Student: The site features a tyrosine on a helix, its broad ring beside a loop that begins with glycine. The target is a bacterial ribonuclease H, and the binder is a nanobody.

Target: MLHIRAYIDGAAKGNPGYAGAGILLIDEKDNAELMRLSVPLGKQTNNIAEYSALIIALEKSLELGAERIDIFSDSQLLVRQMTGEYKIKNQAIAKIAMKAYNLLARFEKYGFKYIPREQNKIADHLASLAAAAQ

Starting nanobody: QVQLVESGGGLVQAGDSLRLSCAASGLTLSGRNIGWFRQAPGREREFVASILRSGGIIYGTDSVKGRFAISRDNAKNTMYLQMNSLKPEDTAVYYCAASGGTVWNISYDYWGQGTQVTVSS

Predicted structure:
Amino acid sequence: MLHIRAYIDGAAKGNPGYAGAGILLIDEKDNAELMRLSVPLGKQTNNIAEYSALIIALEKSLELGAERIDIFSDSQLLVRQMTGEYKIKNQAIAKIAMKAYNLLARFEKYGFKYIPREQNKIADHLASLAAAAQ
Amino acid sequence: QVQLVESGGGLVQAGDSLRLSCAASGLTLSGRNIGWFRQAPGREREFVASILRSGGIIYGTDSVKGRFAISRDNAKNTMYLQMNSLKPEDTAVYYCAASGGTVWNISYDYWGQGTQVTVSS
Repeated sequence: MLHIRAYIDGAAKGNPGYAGAGILLIDEKDNAELMRLSVPLGKQTNNIAEYSALIIALEKSLELGAERIDIFSDSQLLVRQMTGEYKIKNQAIAKIAMKAYNLLARFEKYGFKYIPREQNKIADHLASLAAAAQ
Repeated sequence: QVQLVESGGGLVQAGDSLRLSCAASGLTLSGRNIGWFRQAPGREREFVASILRSGGIIYGTDSVKGRFAISRDNAKNTMYLQMNSLKPEDTAVYYCAASGGTVWNISYDYWGQGTQVTVSS
């Protein structure tokens, strides 16, 4: 059983601005790095960039054969919206969340956890690199 | 002891409607993420619809969003799935599910046994 810890972040130079997604996938079993990605997103809001990073992490984890995923994010809004604590009223975000829930349903177990930015430095750096490279 | 029991499935023709019910005992549905999933033979289980603990509703696809409606009756501790304009591709075993209750772990820990829905053309 592959259990992934996925660290995600989105960054934009402006809101909206040139944006990037940062993803770090770790094997929970032995703490080994499976993948890191720095993905340019074009012009996006910060929140869209955060959710785009979520989608990429879910898709890549399924490609790796993960059965369990824990998502770590420094976005309180994303975490509370995905855990059902906050309603999602923005239509663009709601469409991305719909896709995220459909991907999550393919895992046996899944969850979301808020972490401070200081504990998400690698994902933050990867997102910033992608945003800057455009 | 937690139990989720689906009912209301059956054989219908394309264009018909059905309402599925899911009665819960041993847990309270209010305050949890609750939802419906379906699985056709030889296919992966598919997310259909959910009511989040916030009261927000999420559908698995745009096709389902326009035709299906999830609801909850807290007094009866029951959730429902109203399915309108049914299509043959909606044929599946339908399962209701409820989350385990911790905020960060949103997996569905409790599942019903399923009810068959068959839509003939």

How do they meet?

Tutor: Every structure and outcome here is computed, and no binding has been measured. Numbering is sequential along each chain, with no antibody scheme. That tyrosine is the target's Y101, touched by binder F47, L52 and I58. The binder's CDR2 loop also meets the target loop from G84 to K87, while CDR3 runs along the strand from K109 to F112. Each trial alters the parent, the best design so far.

Student: What does G to T at position 56, in CDR2, do?

Tutor: It comes out ahead in the prediction and becomes the parent. Glycine only grazes target K87, whereas threonine rests against target I88 and hydrogen-bonds to its backbone. Having both a methyl and a hydroxyl probably suits this partly greasy, partly polar spot. Binder R53 also gains a salt bridge with target E85.

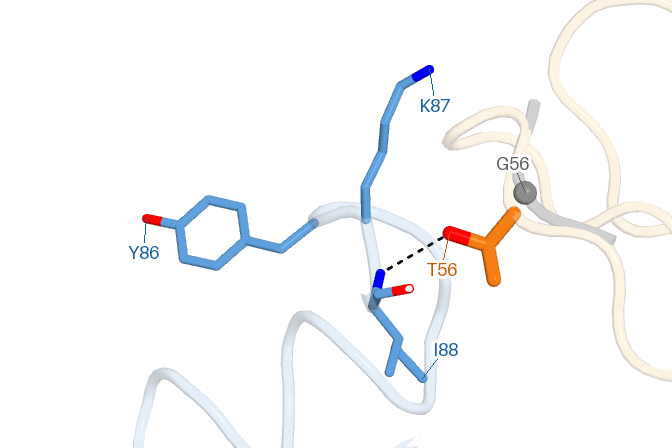
G to T at position 56 near target Y86, K87 and I88, with the old side chain gray, the new one orange and target residues blue. The close-ups each come from a single predicted structure, whose polar contacts are dashed; the text goes by what most predictions agree on, which may be fewer bonds.

Student: And I to H at position 106, in CDR3?

Tutor: The prediction puts it ahead, so it is carried forward. Isoleucine lies against target T83, Y110 and F112, pairing backbones with Y110. Histidine keeps all that, reaches G111 and adds hydrogen bonds, including to the F112 backbone, although binder W104 loses its own bond there. A ring that can both pack and hydrogen-bond seems suited to this strand edge. Farther off, binder D62 gains a salt bridge with target K95.

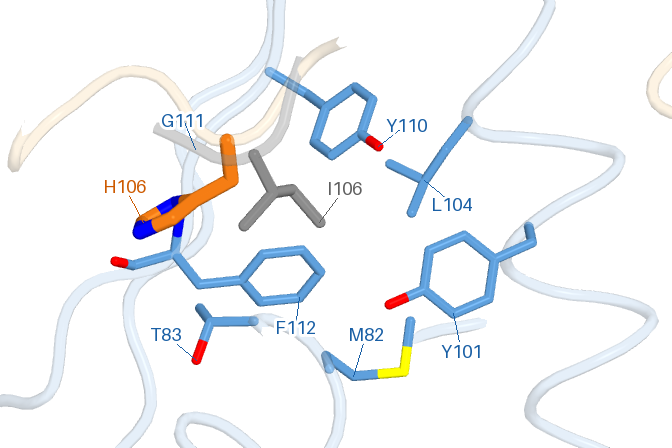
I to H at position 106, with target T83, Y101, Y110, G111 and F112.

Student: What about N to T at position 33, in CDR1, with V to F at position 103, in CDR3?

Tutor: The pair comes out far behind in the prediction, and the parent stays. Binder N33 hydrogen-bonds to the target's T83 backbone, while threonine makes no lasting contact. Binder V103 has no steady partner, and phenylalanine only brushes target F112. The salt bridge to target K95 also goes. Lost reach or awkward bulk could be responsible, but the swaps cannot be separated.

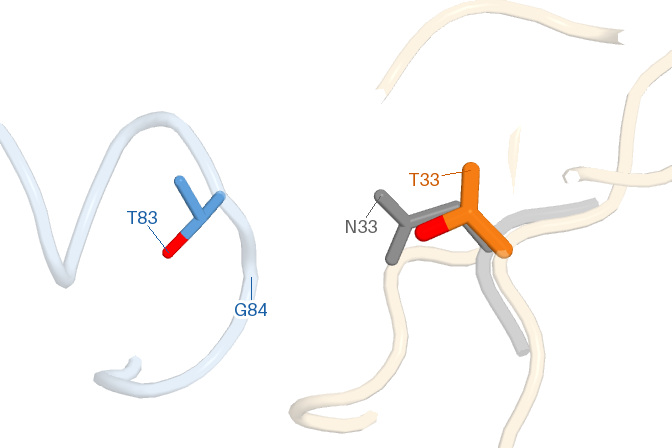
N to T at position 33, beside target T83 and G84.

Student: How does T to N at position 56 fare?

Tutor: It falls behind in the prediction, so threonine stays. Asparagine still touches target I88 and bonds to its backbone, and it adds contact with K87. Those contacts don't explain the setback.

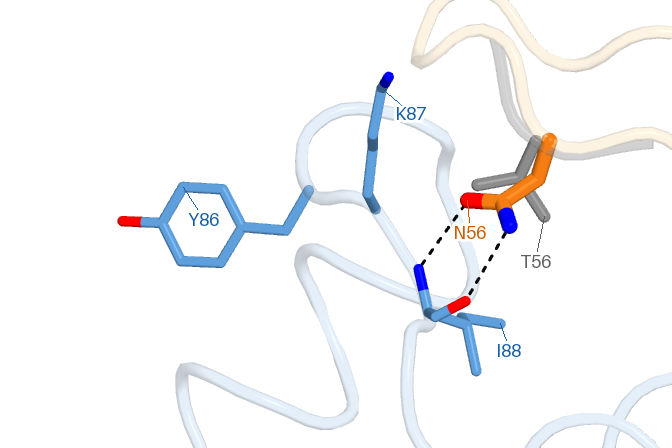
T to N at position 56, near target Y86, K87 and I88.

Student: And L to F at position 52, in CDR2?

Tutor: This swap comes out behind in the prediction and is set aside. Both side chains lie against target G84 and Y101, so the ring finds no new partner, while binder R53 loses its touch on G84. In this parent, the extra bulk may nudge the loop without adding anything.

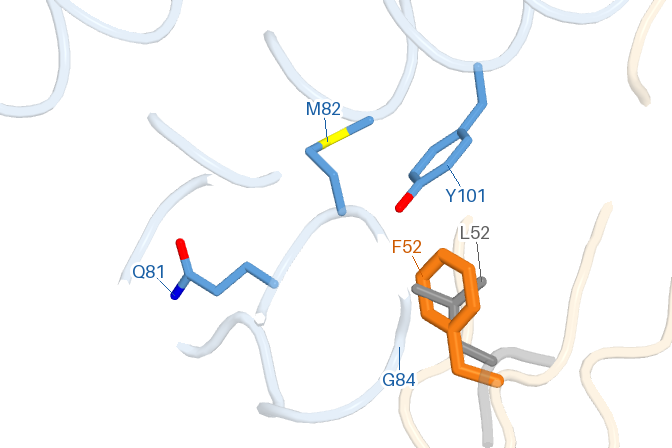
L to F at position 52, among target M82, G84 and Y101.

Student: What happens with V to S at position 103 and S to G at position 107, both in CDR3?

Tutor: Together they come out ahead in the prediction, making a new parent. Position 103 has no steady contact before or after. Binder S107 touches target K109 and Y110 and pairs backbones with Y110, whereas glycine only skims Y110. Meanwhile binder N105 settles against target K109, and W104 leaves target F72 and K113 and bonds through its backbone to R68. Smaller residues may let CDR3 reseat itself, though neither swap can take the credit alone.

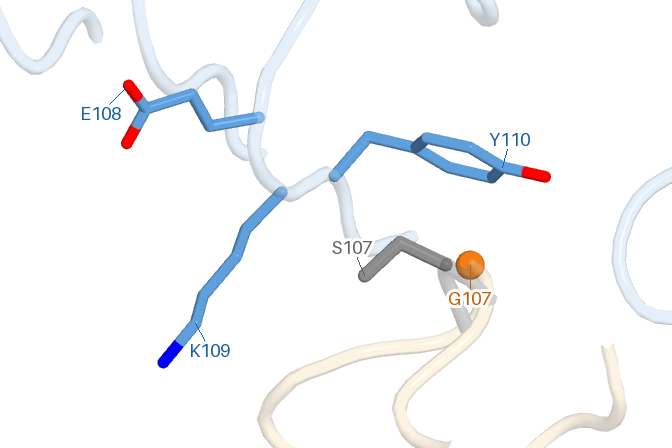
S to G at position 107, beside target E108, K109 and Y110.

Student: What about I to A at position 58, in CDR2?

Tutor: Alanine lands behind in the prediction, so isoleucine remains. Isoleucine spans target M98 and Y101, while alanine reaches only Y101. A lone methyl probably covers too little of this hydrophobic helix face, despite small gains elsewhere by binder E44 and F47.

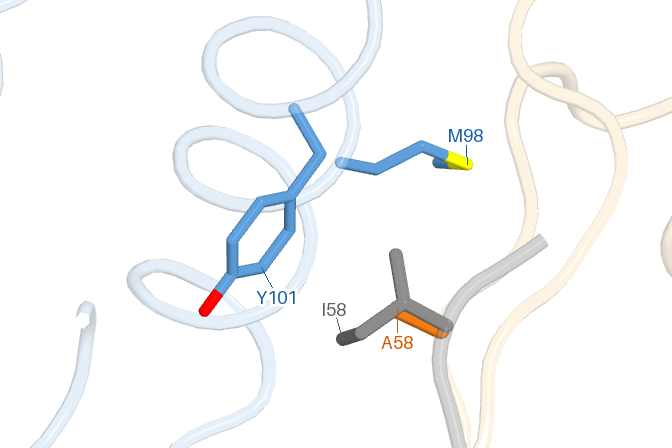
I to A at position 58, facing target M98 and Y101.

Student: And L to F at position 52 together with T to N at position 56?

Tutor: The combination comes out ahead in the prediction and becomes the parent, although each swap trailed alone. Phenylalanine now reaches target T83 as well as G84 and Y101. Asparagine gives up threonine's bond to the I88 backbone, bonding to the G84 backbone and leaning on K87 instead. Binder N33 loses its bond to T83, and S54 its backbone pairing with G84. The swaps may support a different seating of CDR2 together, but this parent also carries the changes at 103 and 107, which the single trials lacked.

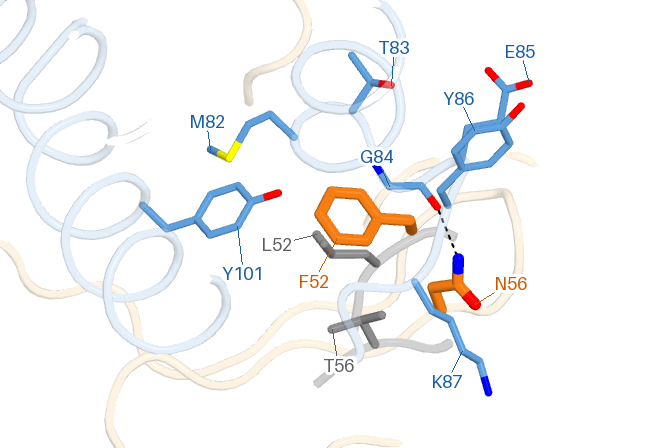
L to F at position 52 and T to N at position 56, with target T83, G84, K87 and Y101.

Student: What does N to Q at position 56 do?

Tutor: It comes out about level in the prediction, and the parent keeps asparagine. The longer amide still touches target K87 but moves its hydrogen bond from the G84 backbone to that of I88. Binder N33 and S54 recover their bonds, while F52 loses target T83. It looks like an even trade.

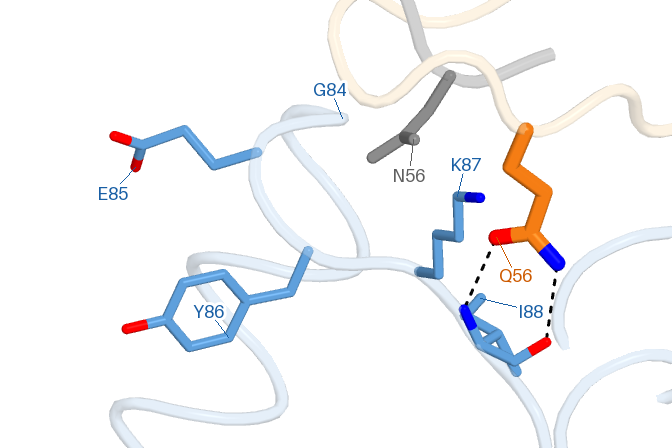
N to Q at position 56, along the target stretch from G84 to I88.

Student: And W to F at position 104, in CDR3?

Tutor: The prediction hardly moves, so tryptophan stays. Its large ring rests against target R68 and K109. Phenylalanine loses that packing but bonds to R68 through its own backbone, which suggests that the larger ring is dispensable.

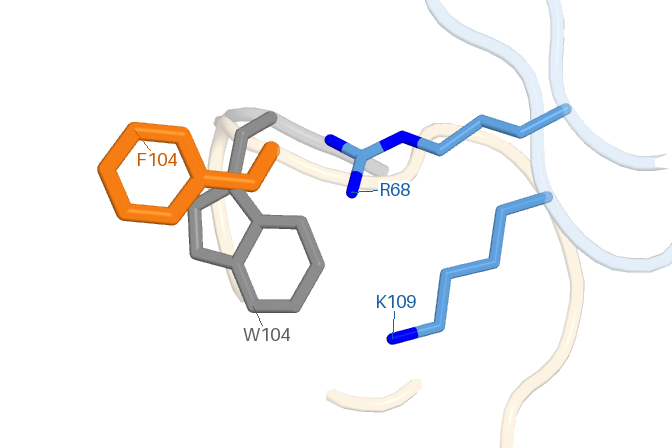
W to F at position 104, near target R68 and K109.

Student: What about W to Y at position 104?

Tutor: Again the result is about level in the prediction, leaving the parent unchanged. Tyrosine likewise replaces the packing against target R68 and K109 with a backbone bond to R68. Its hydroxyl finds no target partner, which may be why it behaves like phenylalanine.

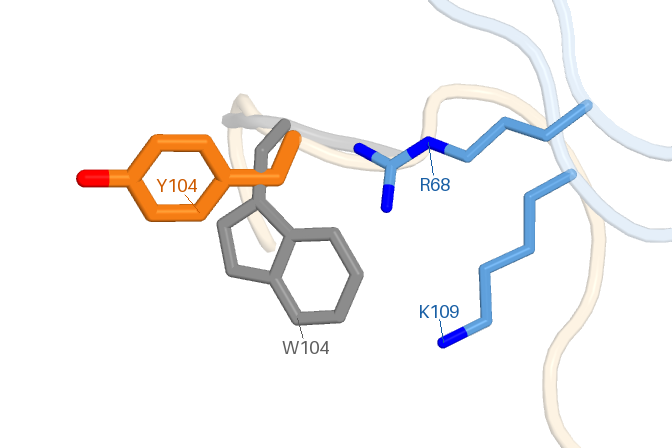
W to Y at position 104, near target R68 and K109.

Student: How does I to W at position 58 fare?

Tutor: It comes out far behind in the prediction and is dropped. In this parent, isoleucine touches just target Y101. Tryptophan adds I88, A97 and M98, but binder D62 loses its salt bridge with target K95. The big ring may force the surrounding interface out of position. With alanine also behind, a medium size seems to fit best.

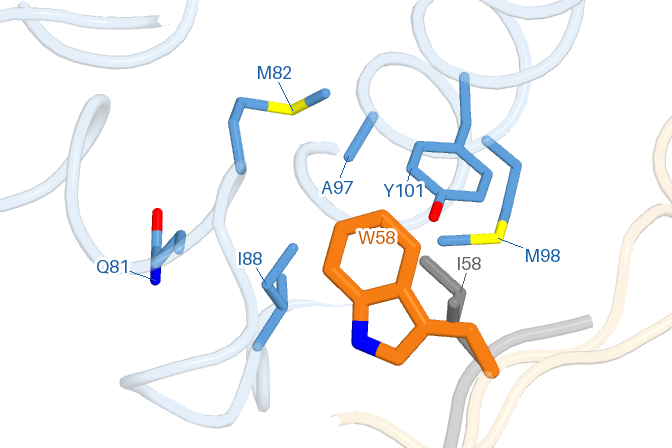
I to W at position 58, among target I88, A97, M98 and Y101.

Student: And G to A at position 107?

Tutor: The prediction places alanine behind, so glycine is kept. Alanine presses against target Y110, which glycine only skims, and binder W104 regains target K113. The added contacts don't account for the result. Perhaps this CDR3 shape needs glycine's backbone freedom.

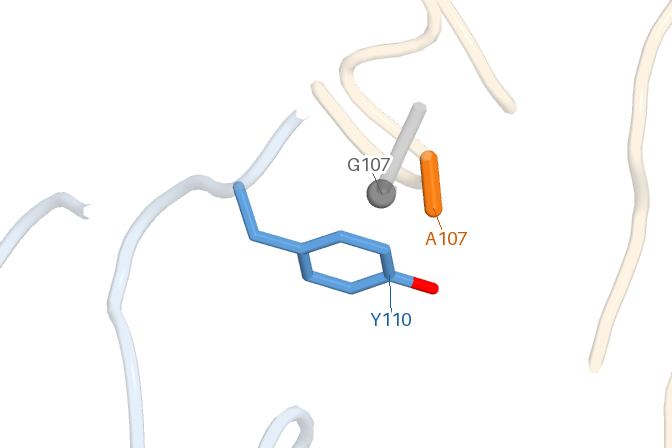
G to A at position 107, beside target Y110.

Student: What about Y to F at position 59, in CDR2?

Tutor: It comes out neither ahead nor behind in the prediction, and tyrosine stays. Either ring only grazes target M98, so the hydroxyl apparently contributes little to the interface.

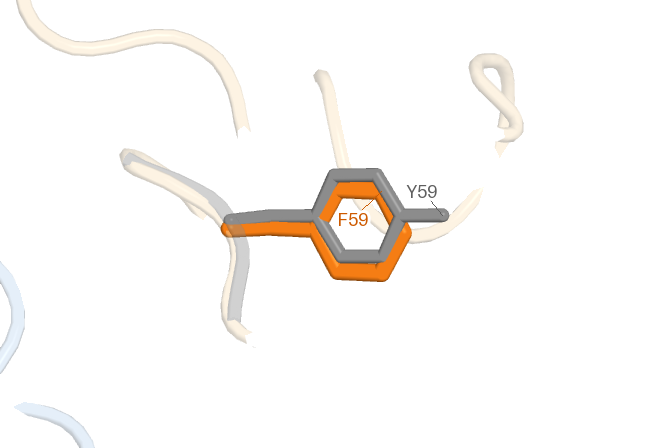
Y to F at position 59, with no target residue close enough to be drawn.

Student: And N to H at position 56 with N to D at position 105, in CDR3?

Tutor: These fall far behind in the prediction, and the parent stands. Histidine keeps asparagine's contacts with target G84 and K87, adding a bond to the K87 backbone and a touch on Y86. Binder N105 lies against target K109 and bonds to the Y110 backbone, while aspartate trades this for a salt bridge with K109. Aspartate's side chain cannot donate a hydrogen bond, which might matter, but neither swap is isolated.

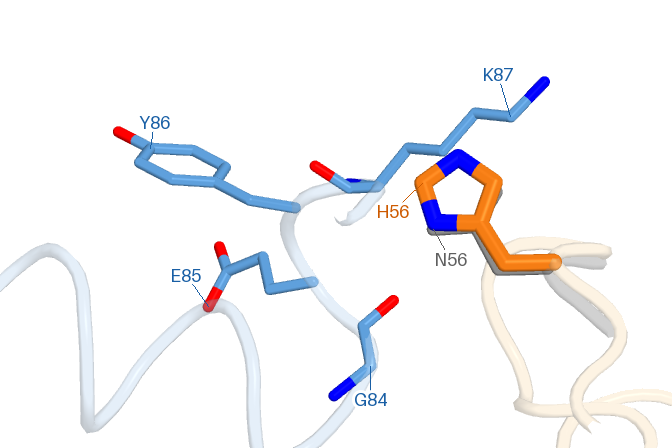
N to H at position 56, beside target G84, E85, Y86 and K87.

Student: Which design is best overall?

Tutor: The parent formed by the paired swaps at 52 and 56. It carries F52, N56, S103, H106 and G107, and comes out far ahead of the start in the prediction, with a confidently modelled interface.

Its sequence: QVQLVESGGGLVQAGDSLRLSCAASGLTLSGRNIGWFRQAPGREREFVASIFRSGNIIYGTDSVKGRFAISRDNAKNTMYLQMNSLKPEDTAVYYCAASGGTSWNHGYDYWGQGTQVTVSS

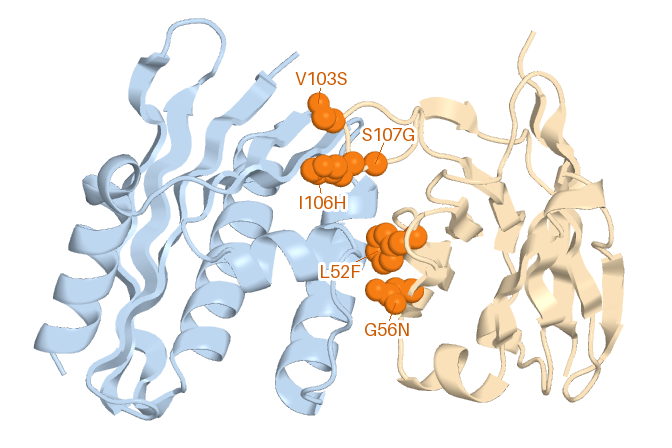
The whole final complex, with the target pale blue, the binder pale orange and side chains that differ from the start as orange spheres.

Student: So what does this target want from a binder?

Tutor: The predictions favor hydrophobic cover for target Y101, from binder F47, F52 and a medium-sized side chain such as isoleucine at 58. Along the target's G84 loop, they favor polar side chains that bond to backbone, such as binder S54 and an amide at 56, though the choices at 52 and 56 depend on their surroundings. At the target's Y110 strand, they favor histidine at binder 106, flanked by N105 and a flexible G107. The best model also pairs binder E44 and D62 with target R106 and K95, and any of the aromatic rings tried will serve at 104.

They argue against alanine or tryptophan at binder 58, alanine at 107, and the pairs T33 with F103 and H56 with D105. On this surface, extra contacts alone are a poor guide to better predicted binding.